The binder covered a mostly helical surface on a head-tail connector protein from Eubacteriales, where isoleucine, leucine and phenylalanine side chains lay among lysines, glutamates and other polar residues. It was an 83-residue minibinder that met this surface with its second and third helices.

Target sequence, possibly one domain of the protein: MLVLEEVKNHLQVDFNDNDSFIELLIDGAYEYLEDTTGFDFKKSDSSKAKIFCLAIVNECYENRSLTTEKAGQQMSFIMKDILIKLSYEAKKRGKENAKIQN

Starting binder: MTREELIRRLERLMERAIELAPPERREGYREVFQAAISLIASGASLRQIENILEFLIEVVENPETREALREARRRIRELREAQ

Here is the predicted structure of the unmutated complex.
């Protein structure tokens, strides 16, 4: 899962004034991803999910009127392709989680 | 290969990928590479770096850029396996 410091480094932010806002954006990005794919990526170590969510958070941070859901809807063609790949990963990880639970 | 050397290499590969891409894909390549570079710069482990490179290989369409990413992944895999 993305952590606050990874996001702050990407945004080149070295002050703490917006930490709570950034954490809300991180949570919102992962919520969008879960709503879209059906899998909670917060508990996974998926580099694809981290890259996807980092891009969403960056868009929302740079455009404060933009929600994570709206940013996800407006994403580039490459980011949409990434979301498709994450949907396949979500299906695979869902099977793995069911196996572990059993 | 050091983390700093990998980052410089990825920055050059990003610029190459953008230059060769159709206009509609250029912003997406910048987004993906910059995010990957940021995660690597933030202290990603060798395993995490290998996974990031594998992902970039999946995204990139240009064969020369893809092969350069595969070479970087091999170097990182070798370092991880030497531990």
């Amino acid at each position: 899962m993305l952590v606050l410091e990874e996001v702050k480094n990407h945004l080149q932010v070295d002050f703490n004034d917006n930490d709570s806002f950034i954490e809300l954006l991180i949570d919102g990005a992962y919520e969008y991803l879960e709503d879209t794919t059906g899998f909670d990526f917060k508990k996974s170590d998926s580099s694809k999910a981290k890259i996807f969510c980092l891009a969403i958070v960056n868009e929302c941070y740079e455009n404060r009127s933009l929600t994570t859901e709206k940013a996800g809807q407006q994403m580039s063609f490459i980011m949409k392709d990434i979301l498709i790949k994450l949907s396949y990963e979500a299906k695979k990880r869902g099977k793995e989680n069911a196996k572990i639970q059993n | 290969m050091t983390r700093e050397e990998l980052i410089r290499r990825l920055e050059r590969l990003m610029e190459r990928a953008i230059e060769l891409a159709p206009p509609e894909r250029r912003e997406g390549y910048r987004e993906v590479f910059q995010a990957a570079i940021s995660l690597i710069a933030s202290g990603a482990s060798l395993r995490q770096i290998e996974n990031i490179l594998e992902f970039l290989i999946e995204v990139v369409e240009n064969p020369e850029t893809r092969e350069a990413l595969r070479e970087a992944r091999r170097r990182i895999r070798e370092l991880r396996e030497a531990q």

All structures and outcomes here were computed, and none was measured in an experiment. Mutations always refer to the binder, and each design was made from and compared with the baseline, meaning the best design up to that point.

The first design carried S42K in helix 2, where the serine had rested against target Glu6 and hydrogen-bonded to target Asn9. It ranked lower. The lysine lay along the target's Glu5, Glu6 and Asn9 without forming a salt bridge, and the missing hydrogen bond probably outweighed the added contact.

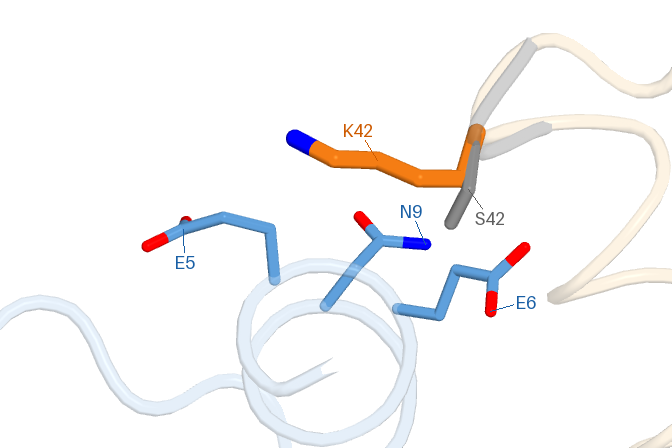
S42K is shown with the old side chain in gray, the new one in orange, and target Glu5, Glu6 and Asn9 in blue. Dashes in these pictures mark polar contacts in a single prediction; the text follows the consensus of the predictions, so the two can differ.

E31Q changed a helix 2 glutamate that hydrogen-bonded to target Ser76 and sat near target Glu59. The calculation favored it, and it became the baseline. Glutamine kept the Ser76 bond and added one to Glu59, so an amide of similar size had apparently turned a repulsion between two acids into an attraction.

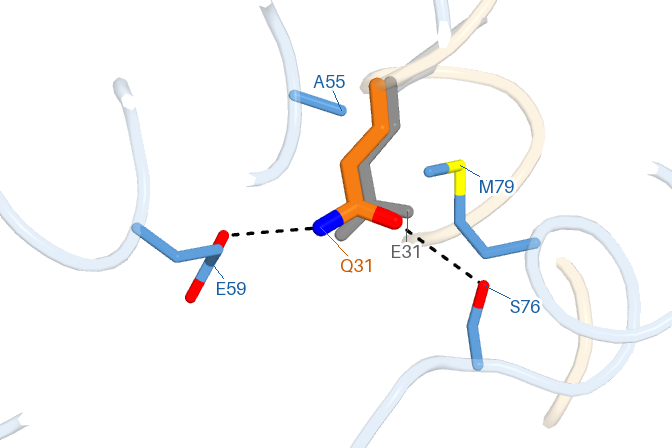
E31Q is shown with target Ala55, Glu59, Ser76 and Met79.

R25Y replaced a helix 2 arginine that leaned on the target's Phe77 and Ile78. This was predicted to be neutral, so the baseline stayed. Tyrosine touched the same residues, suggesting that its ring and the arginine's hydrocarbon stem covered this nonpolar spot about equally well.

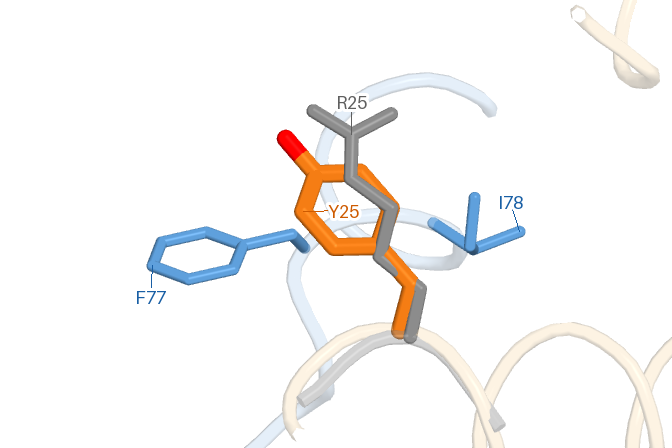
R25Y appears beside target Phe77 and Ile78.

In helix 3, I52L altered a side chain in contact with target Ile51. The modelled interaction got weaker. Leucine still met Ile51 and also reached target Ser47, so the contacts did not explain the drop, although the shifted branch point may have fitted less well.

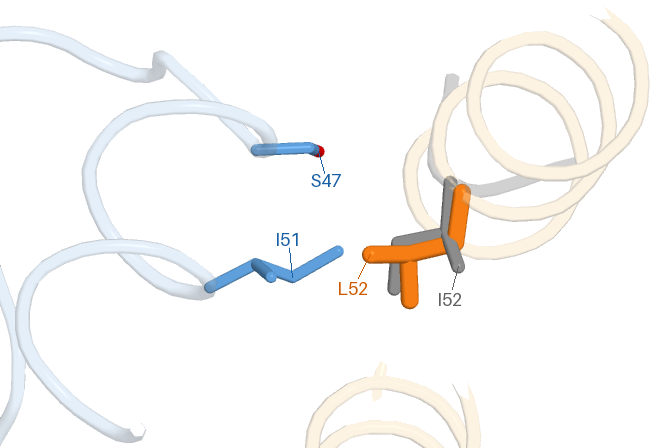
I52L is drawn with target Ser47 and Ile51.

S42M returned to the serine that touched target Glu6 and bonded to target Asn9. It was predicted to be deleterious. Like lysine, methionine spread across the target's Glu5, Glu6 and Asn9 but gave up the hydrogen bond, again the likely cost.

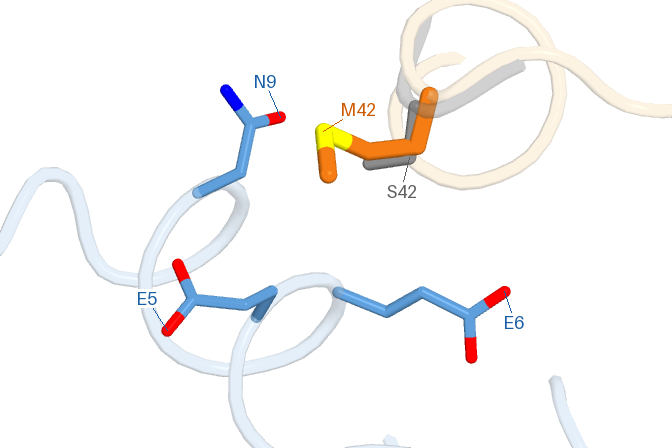
S42M is seen against target Glu5, Glu6 and Asn9.

The next design combined R25Y, at the arginine against target Phe77 and Ile78, with F55Q, at a helix 3 phenylalanine against target Lys48, Ile51 and Ile82. It ranked higher, and both mutations were carried forward. Binder Tyr25 kept the arginine's contacts, while binder Gln55 left Ile82, stayed against Lys48 and Ile51, and hydrogen-bonded to Lys48. Nearby, binder Val59 now met target Ile82, and binder Glu58 gained a backbone hydrogen bond to target Lys85. Since R25Y alone had been neutral, the gain probably came from giving the target's Lys48 a polar partner.

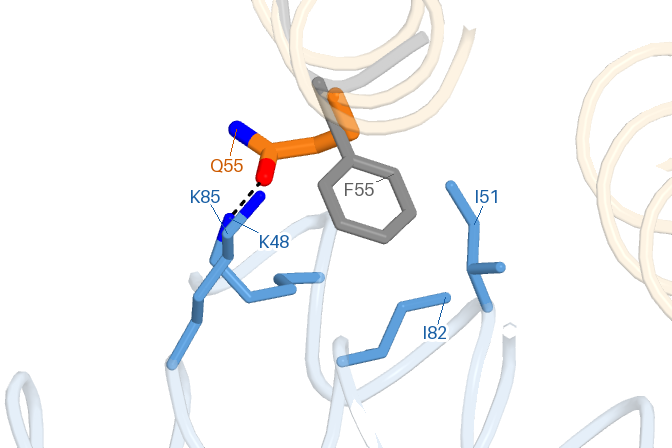
F55Q is shown among target Lys48, Ile51, Ile82 and Lys85.

S42A removed the hydroxyl from the serine facing target Glu6 and Asn9. The calculation disfavored it. Alanine kept the Glu6 contact but could not bond to Asn9, and a new salt bridge between binder Glu58 and target Lys85 did not compensate. With no bulk added, this pointed to the hydrogen bond itself.

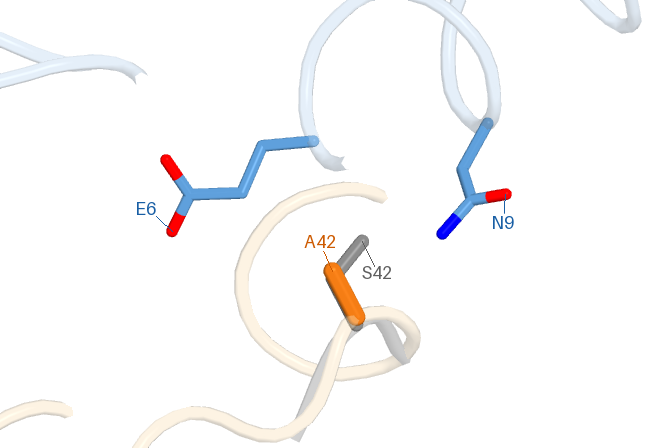
S42A appears with target Glu6 and Asn9.

L39Y and V59M came together. The helix 2 leucine had touched target Glu6, Lys50 and Leu54, and the helix 3 valine had touched target Ile78 and Ile82. The design ranked far lower, and no reliable binding arrangement emerged. Either larger side chain might have crowded the interface, but their effects could not be separated.

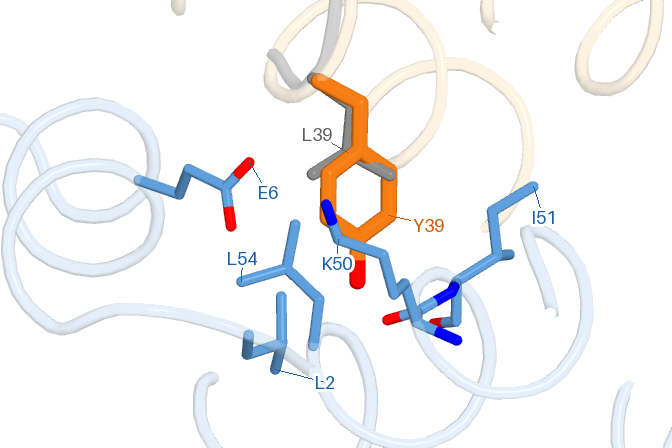
L39Y is overlaid on the earlier design's pose, with target Leu2, Glu6, Lys50, Ile51 and Leu54.

With S42L, leucine took the serine's place beside target Glu6 and its hydrogen-bond partner, target Asn9. The modelled interaction got much weaker, and the binder's placement became uncertain. Besides lacking the hydroxyl, a branched leucine may have been harder to accommodate than flexible lysine or methionine.

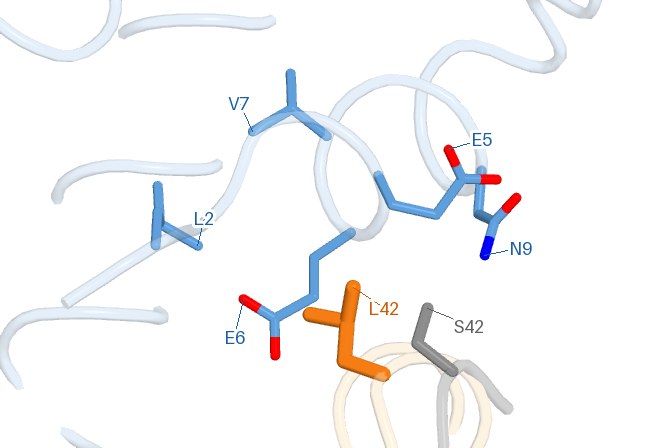
S42L is laid onto the earlier pose beside target Leu2, Glu5, Glu6, Val7 and Asn9.

Q31R put a positive charge where glutamine had hydrogen-bonded to target Glu59 and Ser76. It was strongly disfavored by the calculation. Arginine formed a salt bridge with Glu59 but lost the Ser76 bond. It was probably too long to serve both partners, however well the charges matched.

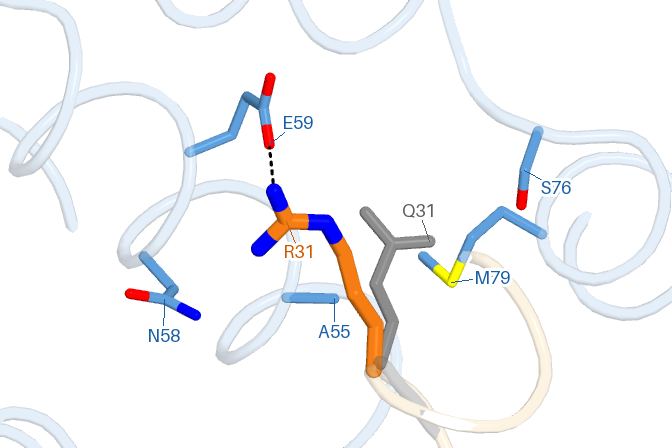
Q31R is drawn among target Ala55, Asn58, Glu59, Ser76 and Met79.

S38L replaced a helix 2 serine that lay against target His10 and hydrogen-bonded to it. The mutation was predicted to be highly deleterious. Leucine touched the target's His10 and Leu54 without that bond, and binder Leu39 lost contact with target Glu6. The extra bulk may have nudged this stretch of helix away.

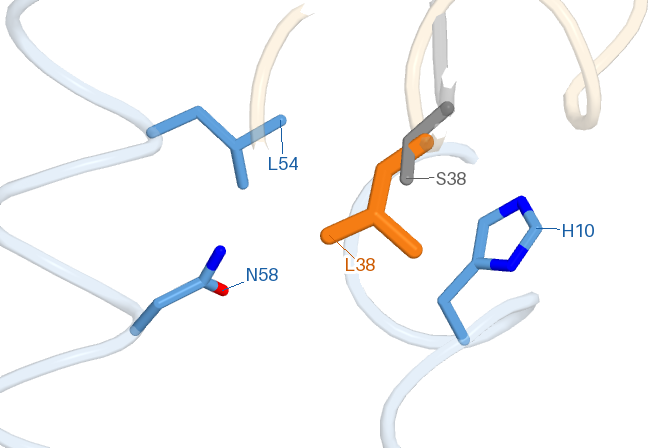
S38L is shown near target His10, Leu54 and Asn58.

Y29H exchanged one ring for another at a helix 2 position resting on target Ile78. This design ranked lower. Histidine still touched Ile78, so the contacts offered no clear cause, though a smaller, more polar ring may have covered the isoleucine less well.

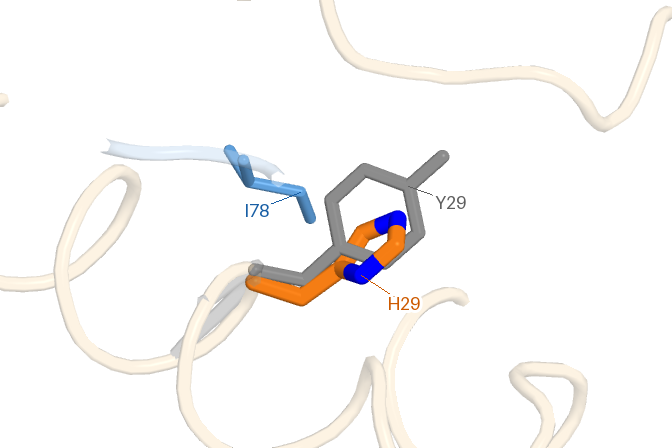
Y29H appears next to target Ile78.

Q31N shortened the side chain bonded to target Glu59 and Ser76 by one methylene. A much weaker modelled interaction followed, with no dependable placement of the binder. Since the amide group was unchanged, reach seemed to matter here as well as chemistry.

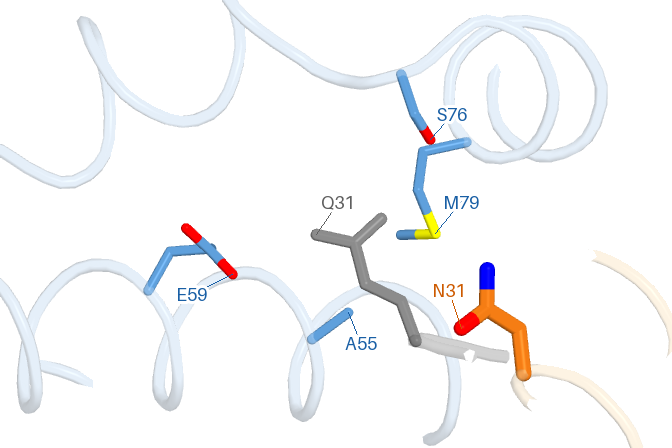
Q31N is superimposed on the earlier pose, with target Ala55, Glu59, Ser76 and Met79.

A35L enlarged a helix 2 alanine that sat against target Ile51 and Leu54. The calculation strongly disfavored it. The binder adopted a different pose, with the leucine against target Glu59, which suggested that the original site had no room for it despite being hydrophobic.

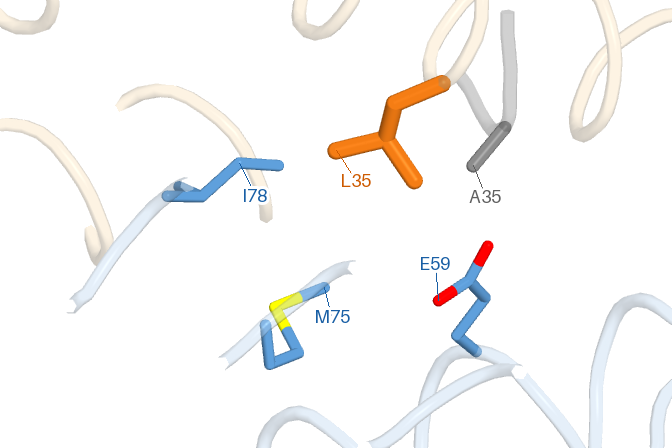
A35L is shown with the old binder laid onto the new pose, beside target Glu59, Met75 and Ile78.

Another design paired G28Y with E58R. The helix 2 glycine had only grazed target Ser76 and Ile78, while the helix 3 glutamate had a salt bridge to target Lys48 and a backbone hydrogen bond to target Lys85. The pair ranked far lower, and the complex could not be modelled with confidence. Tyrosine may have lacked space, or arginine may have been repelled by the lysines, but neither was tried alone.

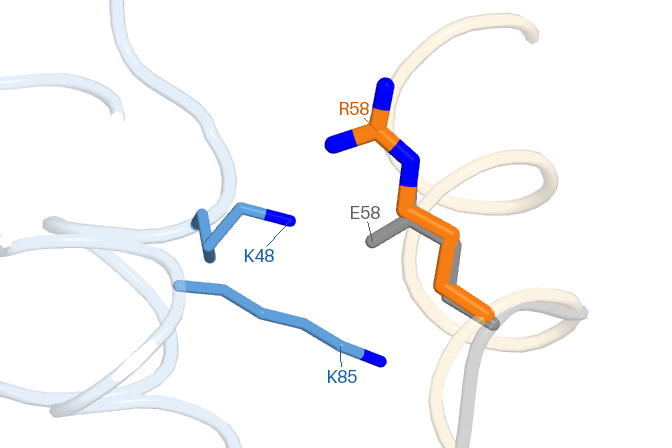
E58R is overlaid on the earlier pose near target Lys48 and Lys85.

A35N placed an amide where the alanine had met target Ile51 and Leu54. It ranked about the same and was not carried forward. Asparagine hydrogen-bonded to the Ile51 backbone and still touched Leu54. Binder Gln31 gained contact with target Met79 but lost its bond to target Glu59, and binder Val32 parted from target Ile82, so gains and losses plausibly cancelled.

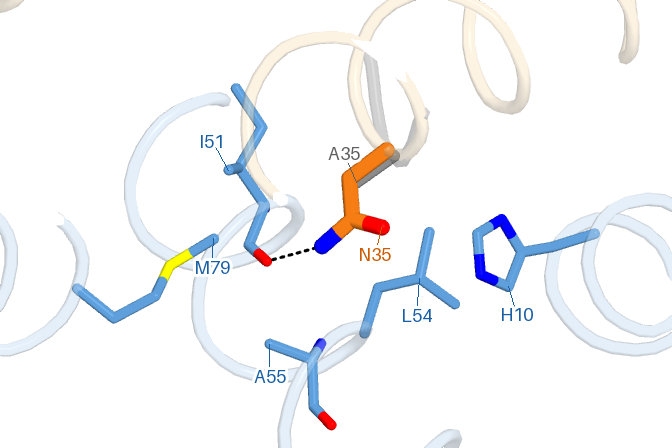
A35N is drawn with target His10, Ile51, Leu54, Ala55 and Met79.

A36V added two methyl groups to a helix 2 alanine that just brushed target Ile51. It was predicted to be strongly deleterious, leaving no trustworthy pose to inspect. Valine branches close to the backbone and suits helices less well than alanine, so crowding or a disturbed helix could have been responsible.

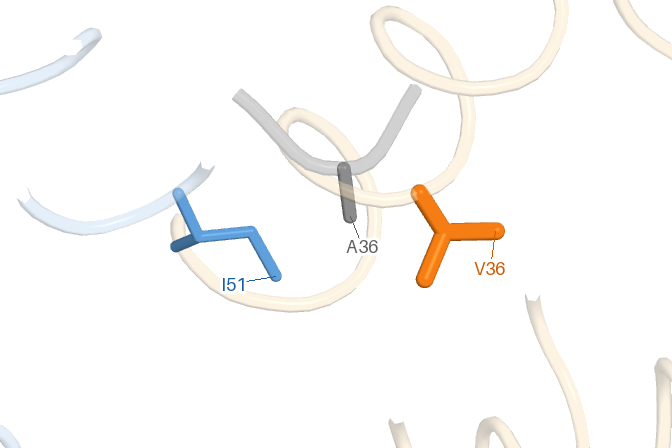
A36V is laid onto the earlier pose next to target Ile51.

V32N made a polar residue of the helix 2 valine that contacted target Ile82. The modelled interaction weakened greatly, and the binding geometry was left in doubt. An amide facing an isoleucine would likely have shed water without finding hydrogen bonds in return.

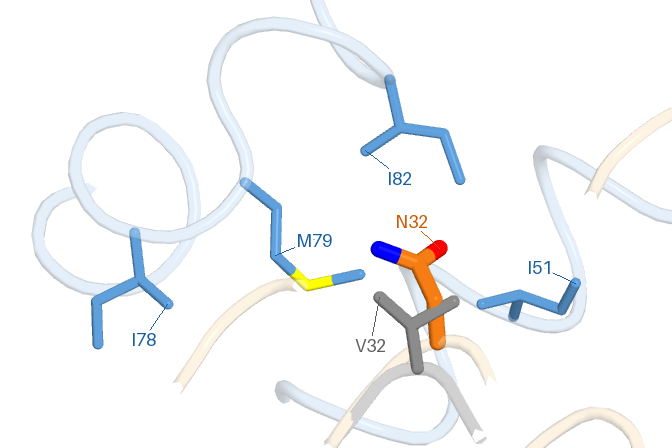
V32N is shown with target Ile51, Ile78, Met79 and Ile82.

Q55D introduced an acid in helix 3, where glutamine had hydrogen-bonded to target Lys48 and touched both it and target Ile51. The design ranked far higher and became the baseline. Aspartate stayed against both residues, formed a salt bridge with Lys48, and hydrogen-bonded to that lysine's backbone and to target Ser47. The short, charged side chain apparently suited this site well enough to outweigh the loss of binder Glu58's backbone bond to target Lys85.

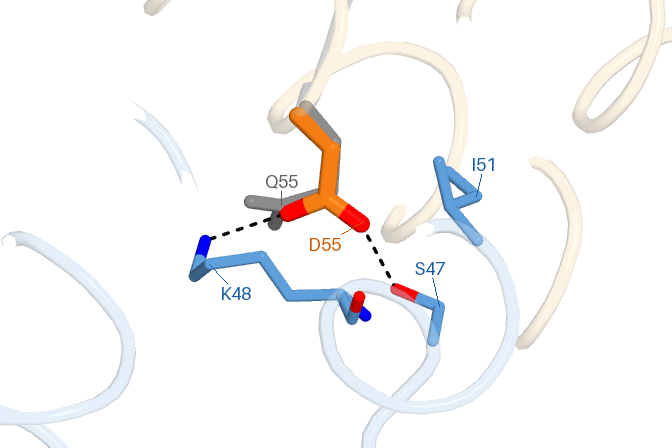
Q55D appears with target Ser47, Lys48 and Ile51.

That design was the best overall. It differed from the start by R25Y, E31Q and F55D, ranked far higher than the starting binder, and had a confidently predicted interface.

Its sequence: MTREELIRRLERLMERAIELAPPEYREGYRQVFQAAISLIASGASLRQIENILEDLIEVVENPETREALREARRRIRELREAQ

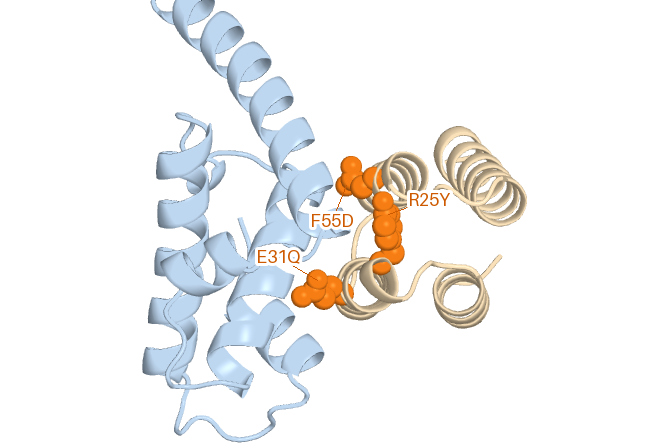
The whole final complex is shown with the target in pale blue, the binder in pale orange, and the side chains that differ from the start as orange spheres.

Against this target, the predictions favored a close nonpolar fit combined with well-placed polar groups. The gains came with glutamine at binder position 31, spanning target Glu59 and Ser76, and aspartate at binder position 55, engaging target Ser47 and Lys48 while binder Glu58 also paired with that lysine. Binder Ser38 and Ser42 were best left as small hydrogen-bonding residues facing the target's His10 and Asn9, respectively.

For the nonpolar part, the favored design set binder Ala35 and Leu39 over the target's Ile51 and Leu54 patch, and binder Tyr29, Val32 and Val59 over its Ile78 and Ile82 patch. Binder position 25 accepted arginine or tyrosine, position 35 tolerated asparagine, and position 52 preferred isoleucine to leucine.

The predictions argued against larger hydrophobic side chains at binder positions 35, 36, 38 and 42, more polar ones at 29 and 32, and a charged or shorter one at 31. Touching more of the target, or even adding a salt bridge, generally did not pay in the models when it cost one of helix 2's hydrogen bonds.